Client: The target is the endolytic peptidoglycan transglycosylase RlpA from Methylomonas: MKQRKSRWLVKTMLSVSLMSFCSISLAKVEKQKNEQTSDGGIASFYSDKLHGRATTSGETYDKYELTAAHKSLPMGTRLLVTNLKNNRSVIVKVNDRLQRPNKHIIDLSKKAAKELGFVHAGLTKVKIEILDIT

The starting binder is a nanobody: EVQLVESGGGLVQPGRSLTLSCAASGFSIRPRNFGWYRQAPGKQRELVALIVRELIDYADSVKGRFTISRDNAKNSIYLQMNSLRPEDTALYYCAKRKSPNVVNPAGLNYYWGQGTQVTVSS

In silico complex, binder last:
Amino acid sequence: MKQRKSRWLVKTMLSVSLMSFCSISLAKVEKQKNEQTSDGGIASFYSDKLHGRATTSGETYDKYELTAAHKSLPMGTRLLVTNLKNNRSVIVKVNDRLQRPNKHIIDLSKKAAKELGFVHAGLTKVKIEILDIT
Amino acid sequence: EVQLVESGGGLVQPGRSLTLSCAASGFSIRPRNFGWYRQAPGKQRELVALIVRELIDYADSVKGRFTISRDNAKNSIYLQMNSLRPEDTALYYCAKRKSPNVVNPAGLNYYWGQGTQVTVSS
């Protein structure tokens, strides 16, 4: 058994593994970011009974402010939310966590739902665009 | 080649006002998505104000004191700063978003100006 063959095989395996792993990881990360920023889905809004209760950020839920709950976006994130049924839009600040295992991608404040024009319907299809994460 | 040039910064006493200007050049259509940002020494850059289409939003720390506006005829964007406080001391940047649908680490989604210094002190 020759030491040349074992050294050569080890070098080849290491080189191939590193190149393949880096390329695949970078591509997946970029795809996941783009999918998150272009997500569409169902929006609902808070019950009036929740006015004055604490949110996950520690802020008080105020139905007269433009705010939202989201599953994972950082607190303070600014979103452009567009109601796809009527093309109305609002800017909301994420100040709460949406923890329900459901189809809703966002729960909006009452003021946001009024400005988007879906309080009577209760639910609507929306598009979300991230404006600022800092 | 989009260019943004901020002006109007300076040294002022607390309670005074300043107007910042951002002159935009190098594009044939008016910006629709624009922001003012600021960075104090040793701190992260933070949002001050957004204008997106006809929608406007402010950071909580400046609501009621600052006003963003746009003059399309002058291809310029303004930040009126009233009731200035020492904590408003920062380098102020205007920024134009390249794409509203792209989330990117620091700066890739925006064209940035050089900034204008605002210092609020007795």

How does it sit?

Consultant: All structures and binding outcomes here are computed predictions, not measurements. Numbering runs sequentially along each chain, with no antibody scheme.

The binder's CDR2 lays L50, V52 and L55 across target strands carrying R78, S89, V90, I91 and L131. Binder R53 hydrogen-bonds to target S89, and binder D57 forms a salt bridge with target R78. Framework Y37 and L47 meet target D132, while CDR3's R97 and Y110 bond to the target backbone at I130 and L131. Each step mutates the best design so far, the template.

Client: If L55->F were adopted, would it be worth keeping?

Consultant: No, predicted binding declines sharply. Phenylalanine keeps target S89 and I91 but trades V90 for L80. The binder repositions, gaining contacts elsewhere, but its V52 leaves target I91. The ring may be too bulky for this stretch of CDR2.

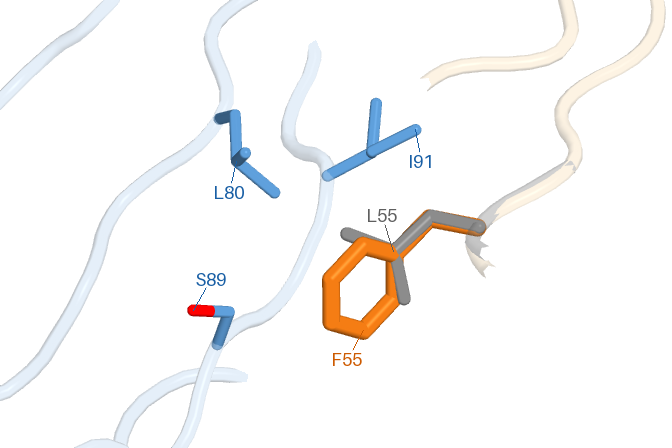
L55->F near target L80, S89 and I91, with the old binder overlaid on the new pose, the old side chain gray, the new orange and target residues blue. Throughout, dashed lines are the polar contacts of just the one model drawn; the text goes by what most predictions agree on, which may be fewer bonds.

Client: Weaker or stronger: the binder with R53->K and P105->N?

Consultant: Weaker, in the prediction. The shorter lysine lacks arginine's hydrogen bond to target S89, and CDR3 position 105 holds no stable contact either way. The binder settles differently, and its new hydrophobic contacts apparently fail to compensate.

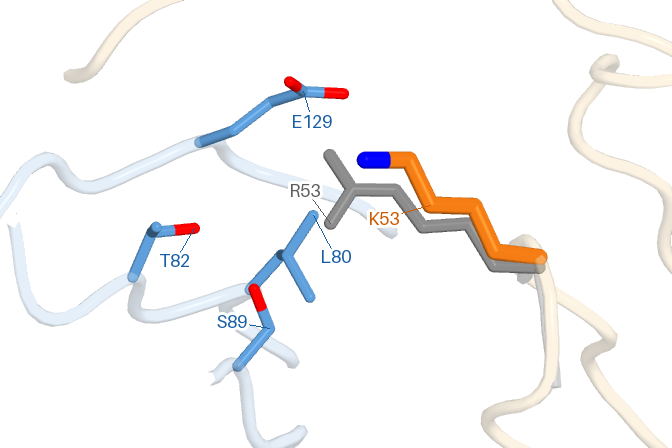
R53->K near target L80, T82, S89 and E129.

Client: Does the variant with L50->F and R53->N show enhanced affinity over the template?

Consultant: No, expected affinity is greatly diminished. In the template, L50 rests against target R78 and L131, and R53 bonds to target S89. The variant cannot be placed reliably, so crowding by the ring and asparagine's short reach are only guesses.

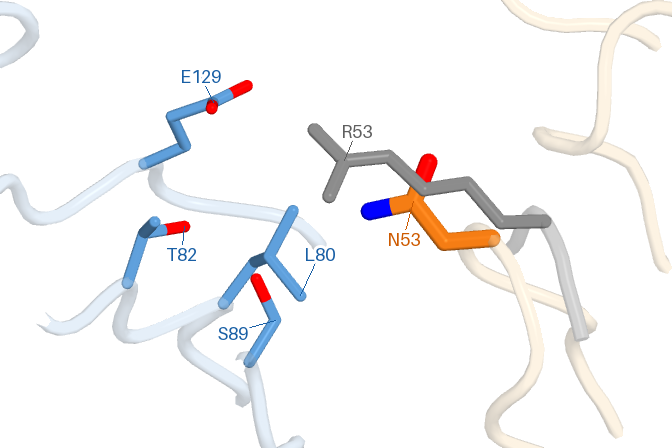
R53->N, overlaid on the earlier pose, near target L80, T82, S89 and E129.

Client: What's the verdict on V103->S with Y110->V?

Consultant: Unfavourable, with weaker predicted binding. Serine gives up only faint contact with target T37 and I130, but valine cannot make tyrosine's hydrogen bond to the target's L131 backbone. The binder moves and its R97 releases target I130, which suggests a loosened CDR3.

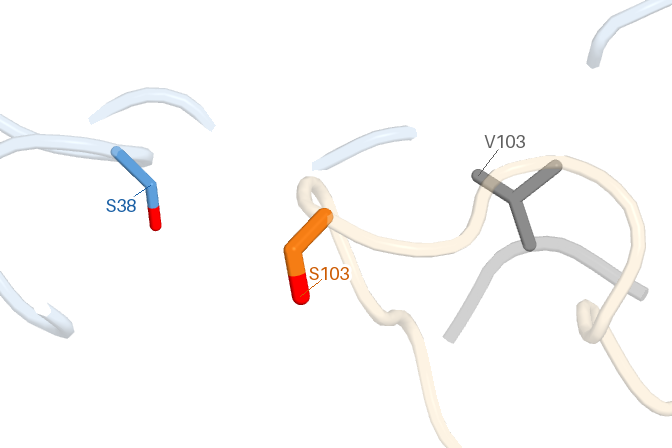
V103->S near target S38, with the old binder overlaid on the new pose.

Client: In which direction do D57->P and P100->T push binding?

Consultant: Steeply downward, as modelled. Proline removes the charge that pairs with target R78 and may distort CDR2, whereas the original P100 only grazes target E129. That makes position 57 the likelier cause, but there is no trustworthy placement to confirm it.

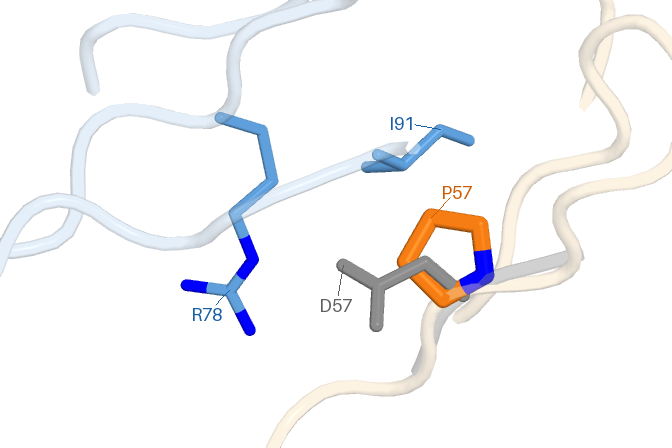
D57->P, overlaid on the earlier pose, near target R78 and I91.

Client: Would I29->V, R53->G and P105->G be worth adopting?

Consultant: No, computed binding falls a long way. Binder positions 29, in CDR1, and 105 have no lasting contact before or after. G53 loses the bond to target S89, and the binder reorients. The glycines may also make the loops too flexible.

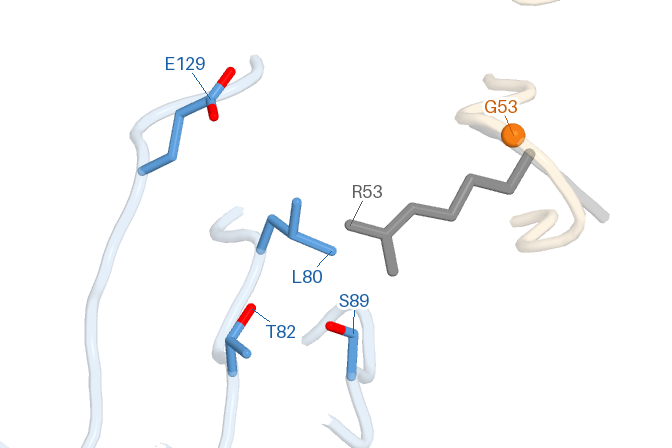
R53->G near target L80, T82, S89 and E129.

Client: Is the binder weaker or stronger with R53->Y, R97->H and Y110->T?

Consultant: Much weaker, by prediction. This step replaces the side chains that hydrogen-bond to target S89, I130 and L131. Disturbing CDR2 and CDR3 together plausibly costs too much, though the new arrangement is too uncertain to interpret.

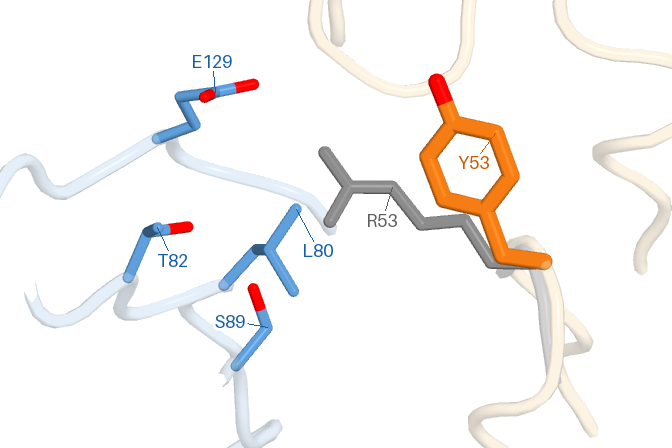
R53->Y near target L80, T82, S89 and E129.

Client: Does P100->S enhance affinity over the template?

Consultant: Yes, predicted affinity is enhanced, and this becomes the template. Serine, like proline, only brushes target E129, so its own contacts don't explain the gain. Removing proline's ring may let CDR3 settle better: in the adjusted pose, binder R97 and N101 engage target E129, and binder V102 pairs backbones with target I130.

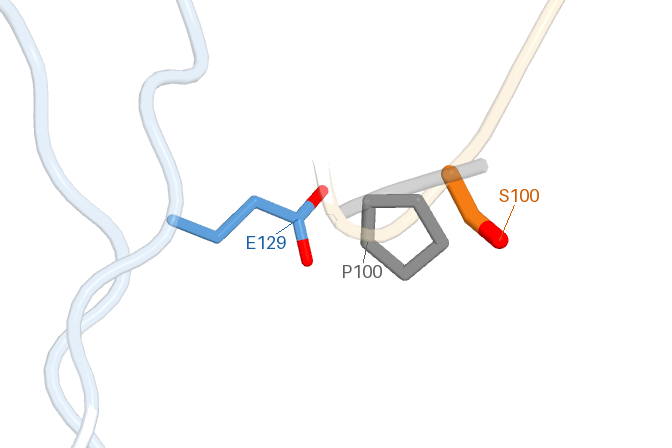
P100->S near target E129.

Client: What's the verdict on S99->P?

Consultant: Unfavourable: modelled binding weakens. Proline leans on target E129, where serine had no regular partner, but the loop's contacts rearrange. Binder R97 and N101 lose their bonds to E129, and the backbone pairing with target I130 passes from binder V102 to S100. The added packing seemingly doesn't repay the polar losses.

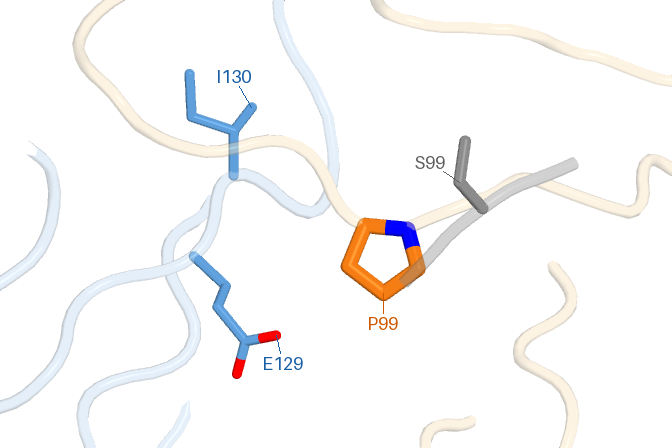
S99->P near target E129 and I130, with the old binder overlaid on the new pose.

Client: Which way do L55->I, V103->S and P105->G push binding?

Consultant: Far downward, in the prediction. Isoleucine loses target V90, serine leaves target D39, and glycine surrenders most of proline's contact with target I130 and I133. Backbone bonds from binder N101 and V102 also go. Blame is unresolved, but both replacements for L55 lose V90, suggesting that leucine's shape matters.

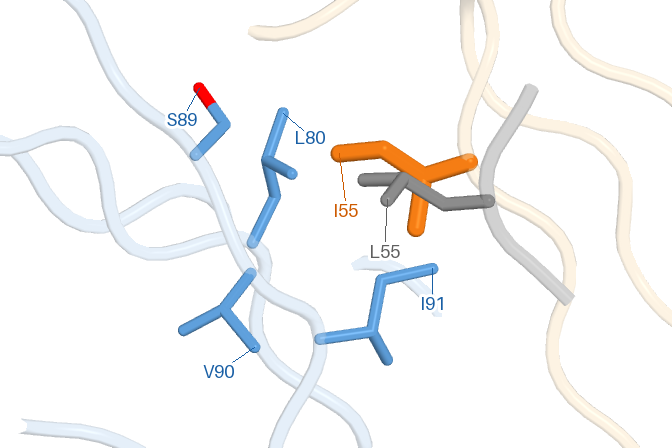
L55->I near target L80, S89, V90 and I91.

Client: If N101->L and L108->P were adopted, would they be worth keeping?

Consultant: No, expected binding declines severely. Binder L108 nestles against target I130, D132 and I133, and proline keeps none of that. L101 reaches target Q36 instead of bonding to E129, and other CDR3 contacts break as the binder moves. L108 probably helps anchor the loop.

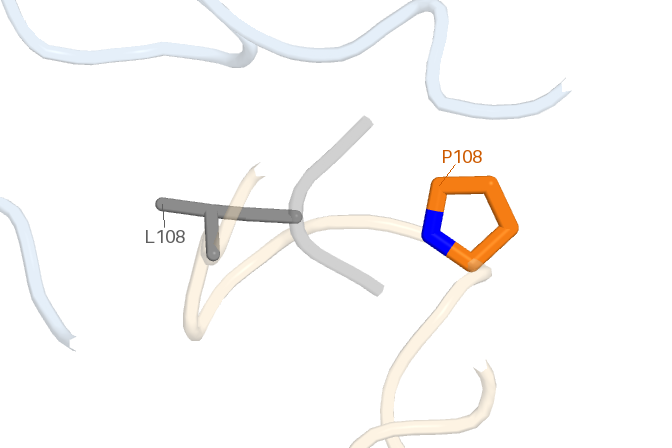
L108->P, with the old binder overlaid on the new pose and no target residue close enough to draw.

Client: Weaker or stronger with V102->P, V103->S and L108->P?

Consultant: Weaker, as computed. P102 contacts target D39, I128 and I130 but loses the backbone bond to I130, perhaps because proline has no amide hydrogen. S103 only skims target S38 and D39, and P108 again forfeits leucine's packing.

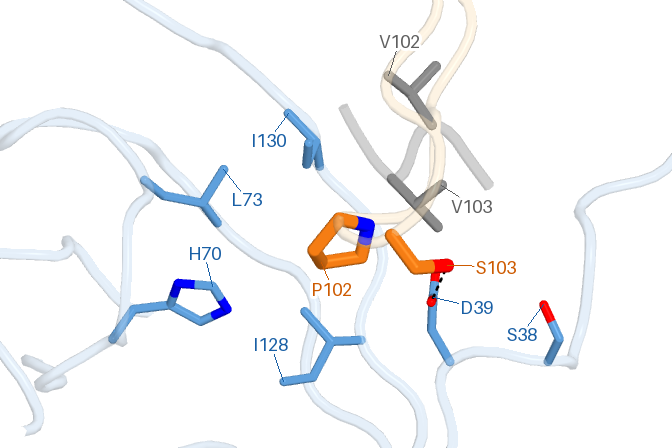
V102->P and V103->S near target S38, D39, I128 and I130, with the old binder overlaid on the new pose.

Client: Does the variant with R97->I, P105->A and A106->S show enhanced affinity?

Consultant: Yes, it is predicted to, and all three mutations enter the template. I97 gives up arginine's salt bridge to target E129 and its bond to I130, A105 only grazes target I130 and I133, and position 106 stays unengaged. Meanwhile, binder S99 and S100 take over from N101 and V102 in bonding to target E129 and I130, and V102 gains target I128. The benefit may lie in this reseating, though similar contacts with I128 and I130 don't rescue S99->P.

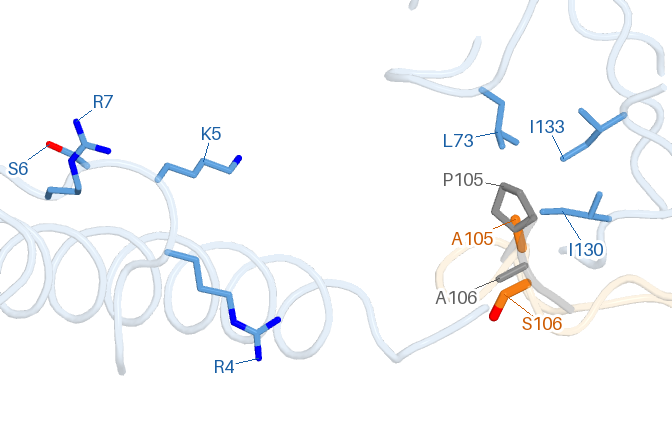
P105->A and A106->S near target R4 to R7, L73, I130 and I133.

Client: What's the verdict on N101->F, A105->L and Y110->L?

Consultant: Unfavourable, with weaker binding expected. F101 turns light contact into packing against target D39 and E129, and position 105 remains marginal. L110 loses tyrosine's hydrogen bonds to target D132 and the I133 backbone, the likeliest cost, since leucine has no polar group to offer.

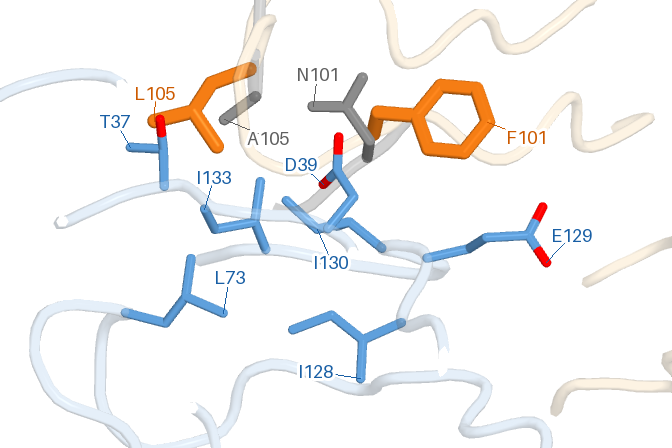
N101->F and A105->L near target D39, E129, I130 and I133.

Client: In which direction do N101->L and V103->S push binding?

Consultant: Upward, by prediction, and both join the template. L101 rests against target D39, which asparagine only brushed. S103 exchanges valine's packing at target Q36 and T37 for hydrogen bonds to D39, and a hydroxyl suits that carboxylate. Binder V102 also gains target S38 and D39. Both mutations appear in earlier losing steps, so their value seems to depend on their neighbours.

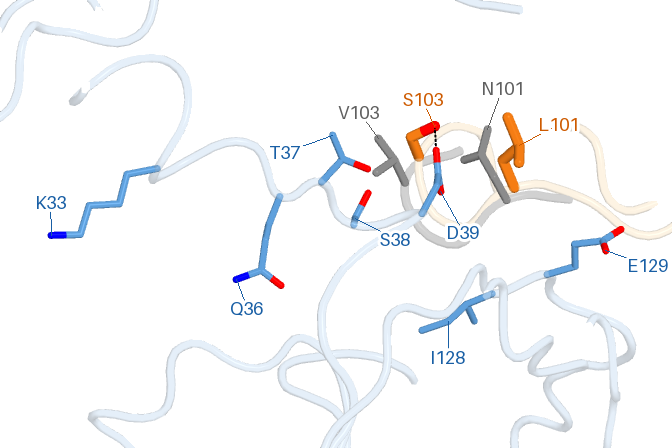
N101->L and V103->S near target Q36, T37, S38 and D39.

Client: Would Y58->I be worth keeping?

Consultant: Not especially; predicted binding barely changes, so the template stays. This CDR2 tyrosine now only skims target R78, and isoleucine finds no regular partner, so there is apparently little to lose.

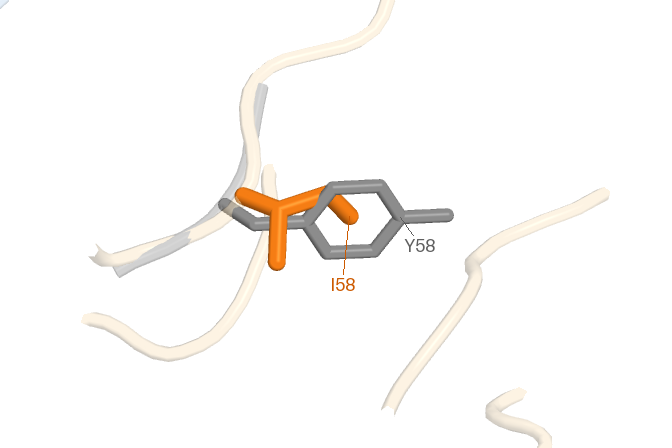
Y58->I, with no target residue close enough to draw.

Client: Weaker or stronger: the binder with R53->K, D57->T and Y110->R?

Consultant: Neither, as modelled, and the template stands. K53 loses target S89. T57 keeps target I91 and holds R78 by a hydrogen bond in place of the salt bridge. R110 swaps tyrosine's contacts with target D132, I133 and T134 for a salt bridge to D132, which may offset the losses.

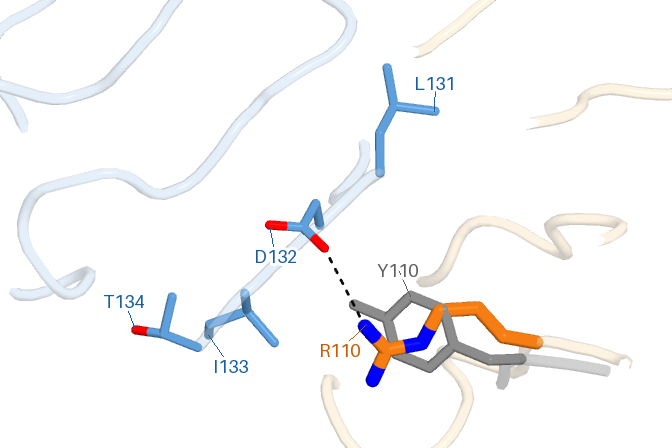
Y110->R near target L131, D132, I133 and T134.

Client: Which design is best overall?

Consultant: The one carrying R97->I, P100->S, N101->L, V103->S, P105->A and A106->S, all in CDR3. It is confidently placed and predicted to bind far better than the start.

Its sequence is: EVQLVESGGGLVQPGRSLTLSCAASGFSIRPRNFGWYRQAPGKQRELVALIVRELIDYADSVKGRFTISRDNAKNSIYLQMNSLRPEDTALYYCAKIKSSLVSNASGLNYYWGQGTQVTVSS

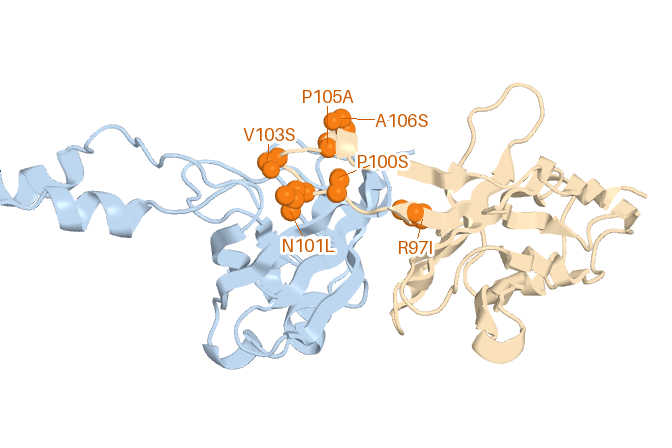
The final complex, with the target pale blue, the binder pale orange and side chains that differ from the start as orange spheres.

Client: So what does this target want from a binder?

Consultant: The predictions favour aliphatic binder residues L50, V52 and L55 over the target strands around I91 and L131, with aspartate, or perhaps another hydrogen-bonding group, at 57 facing target R78. In the framework, Y37 and L47 meet target D132, while D60 and K63 pair with target K93 and E65.

In CDR3 they favour small polar serines at 99, 100 and 103, bonding through side chain or backbone to target E129, I130 and D39. Hydrophobic L101, V102 and L108 supply the binder's packing, and position 110 appears to need a hydrogen-bond donor such as tyrosine, or possibly arginine, for target D132. Of the retained mutations, only P100->S is shown to help on its own.

They disfavour phenylalanine at binder position 55 and proline at 99. Less certainly, because those steps combine mutations, they argue against proline at 57, 102 or 108, purely hydrophobic side chains at 110, and replacing binder R53 without a compensating contact.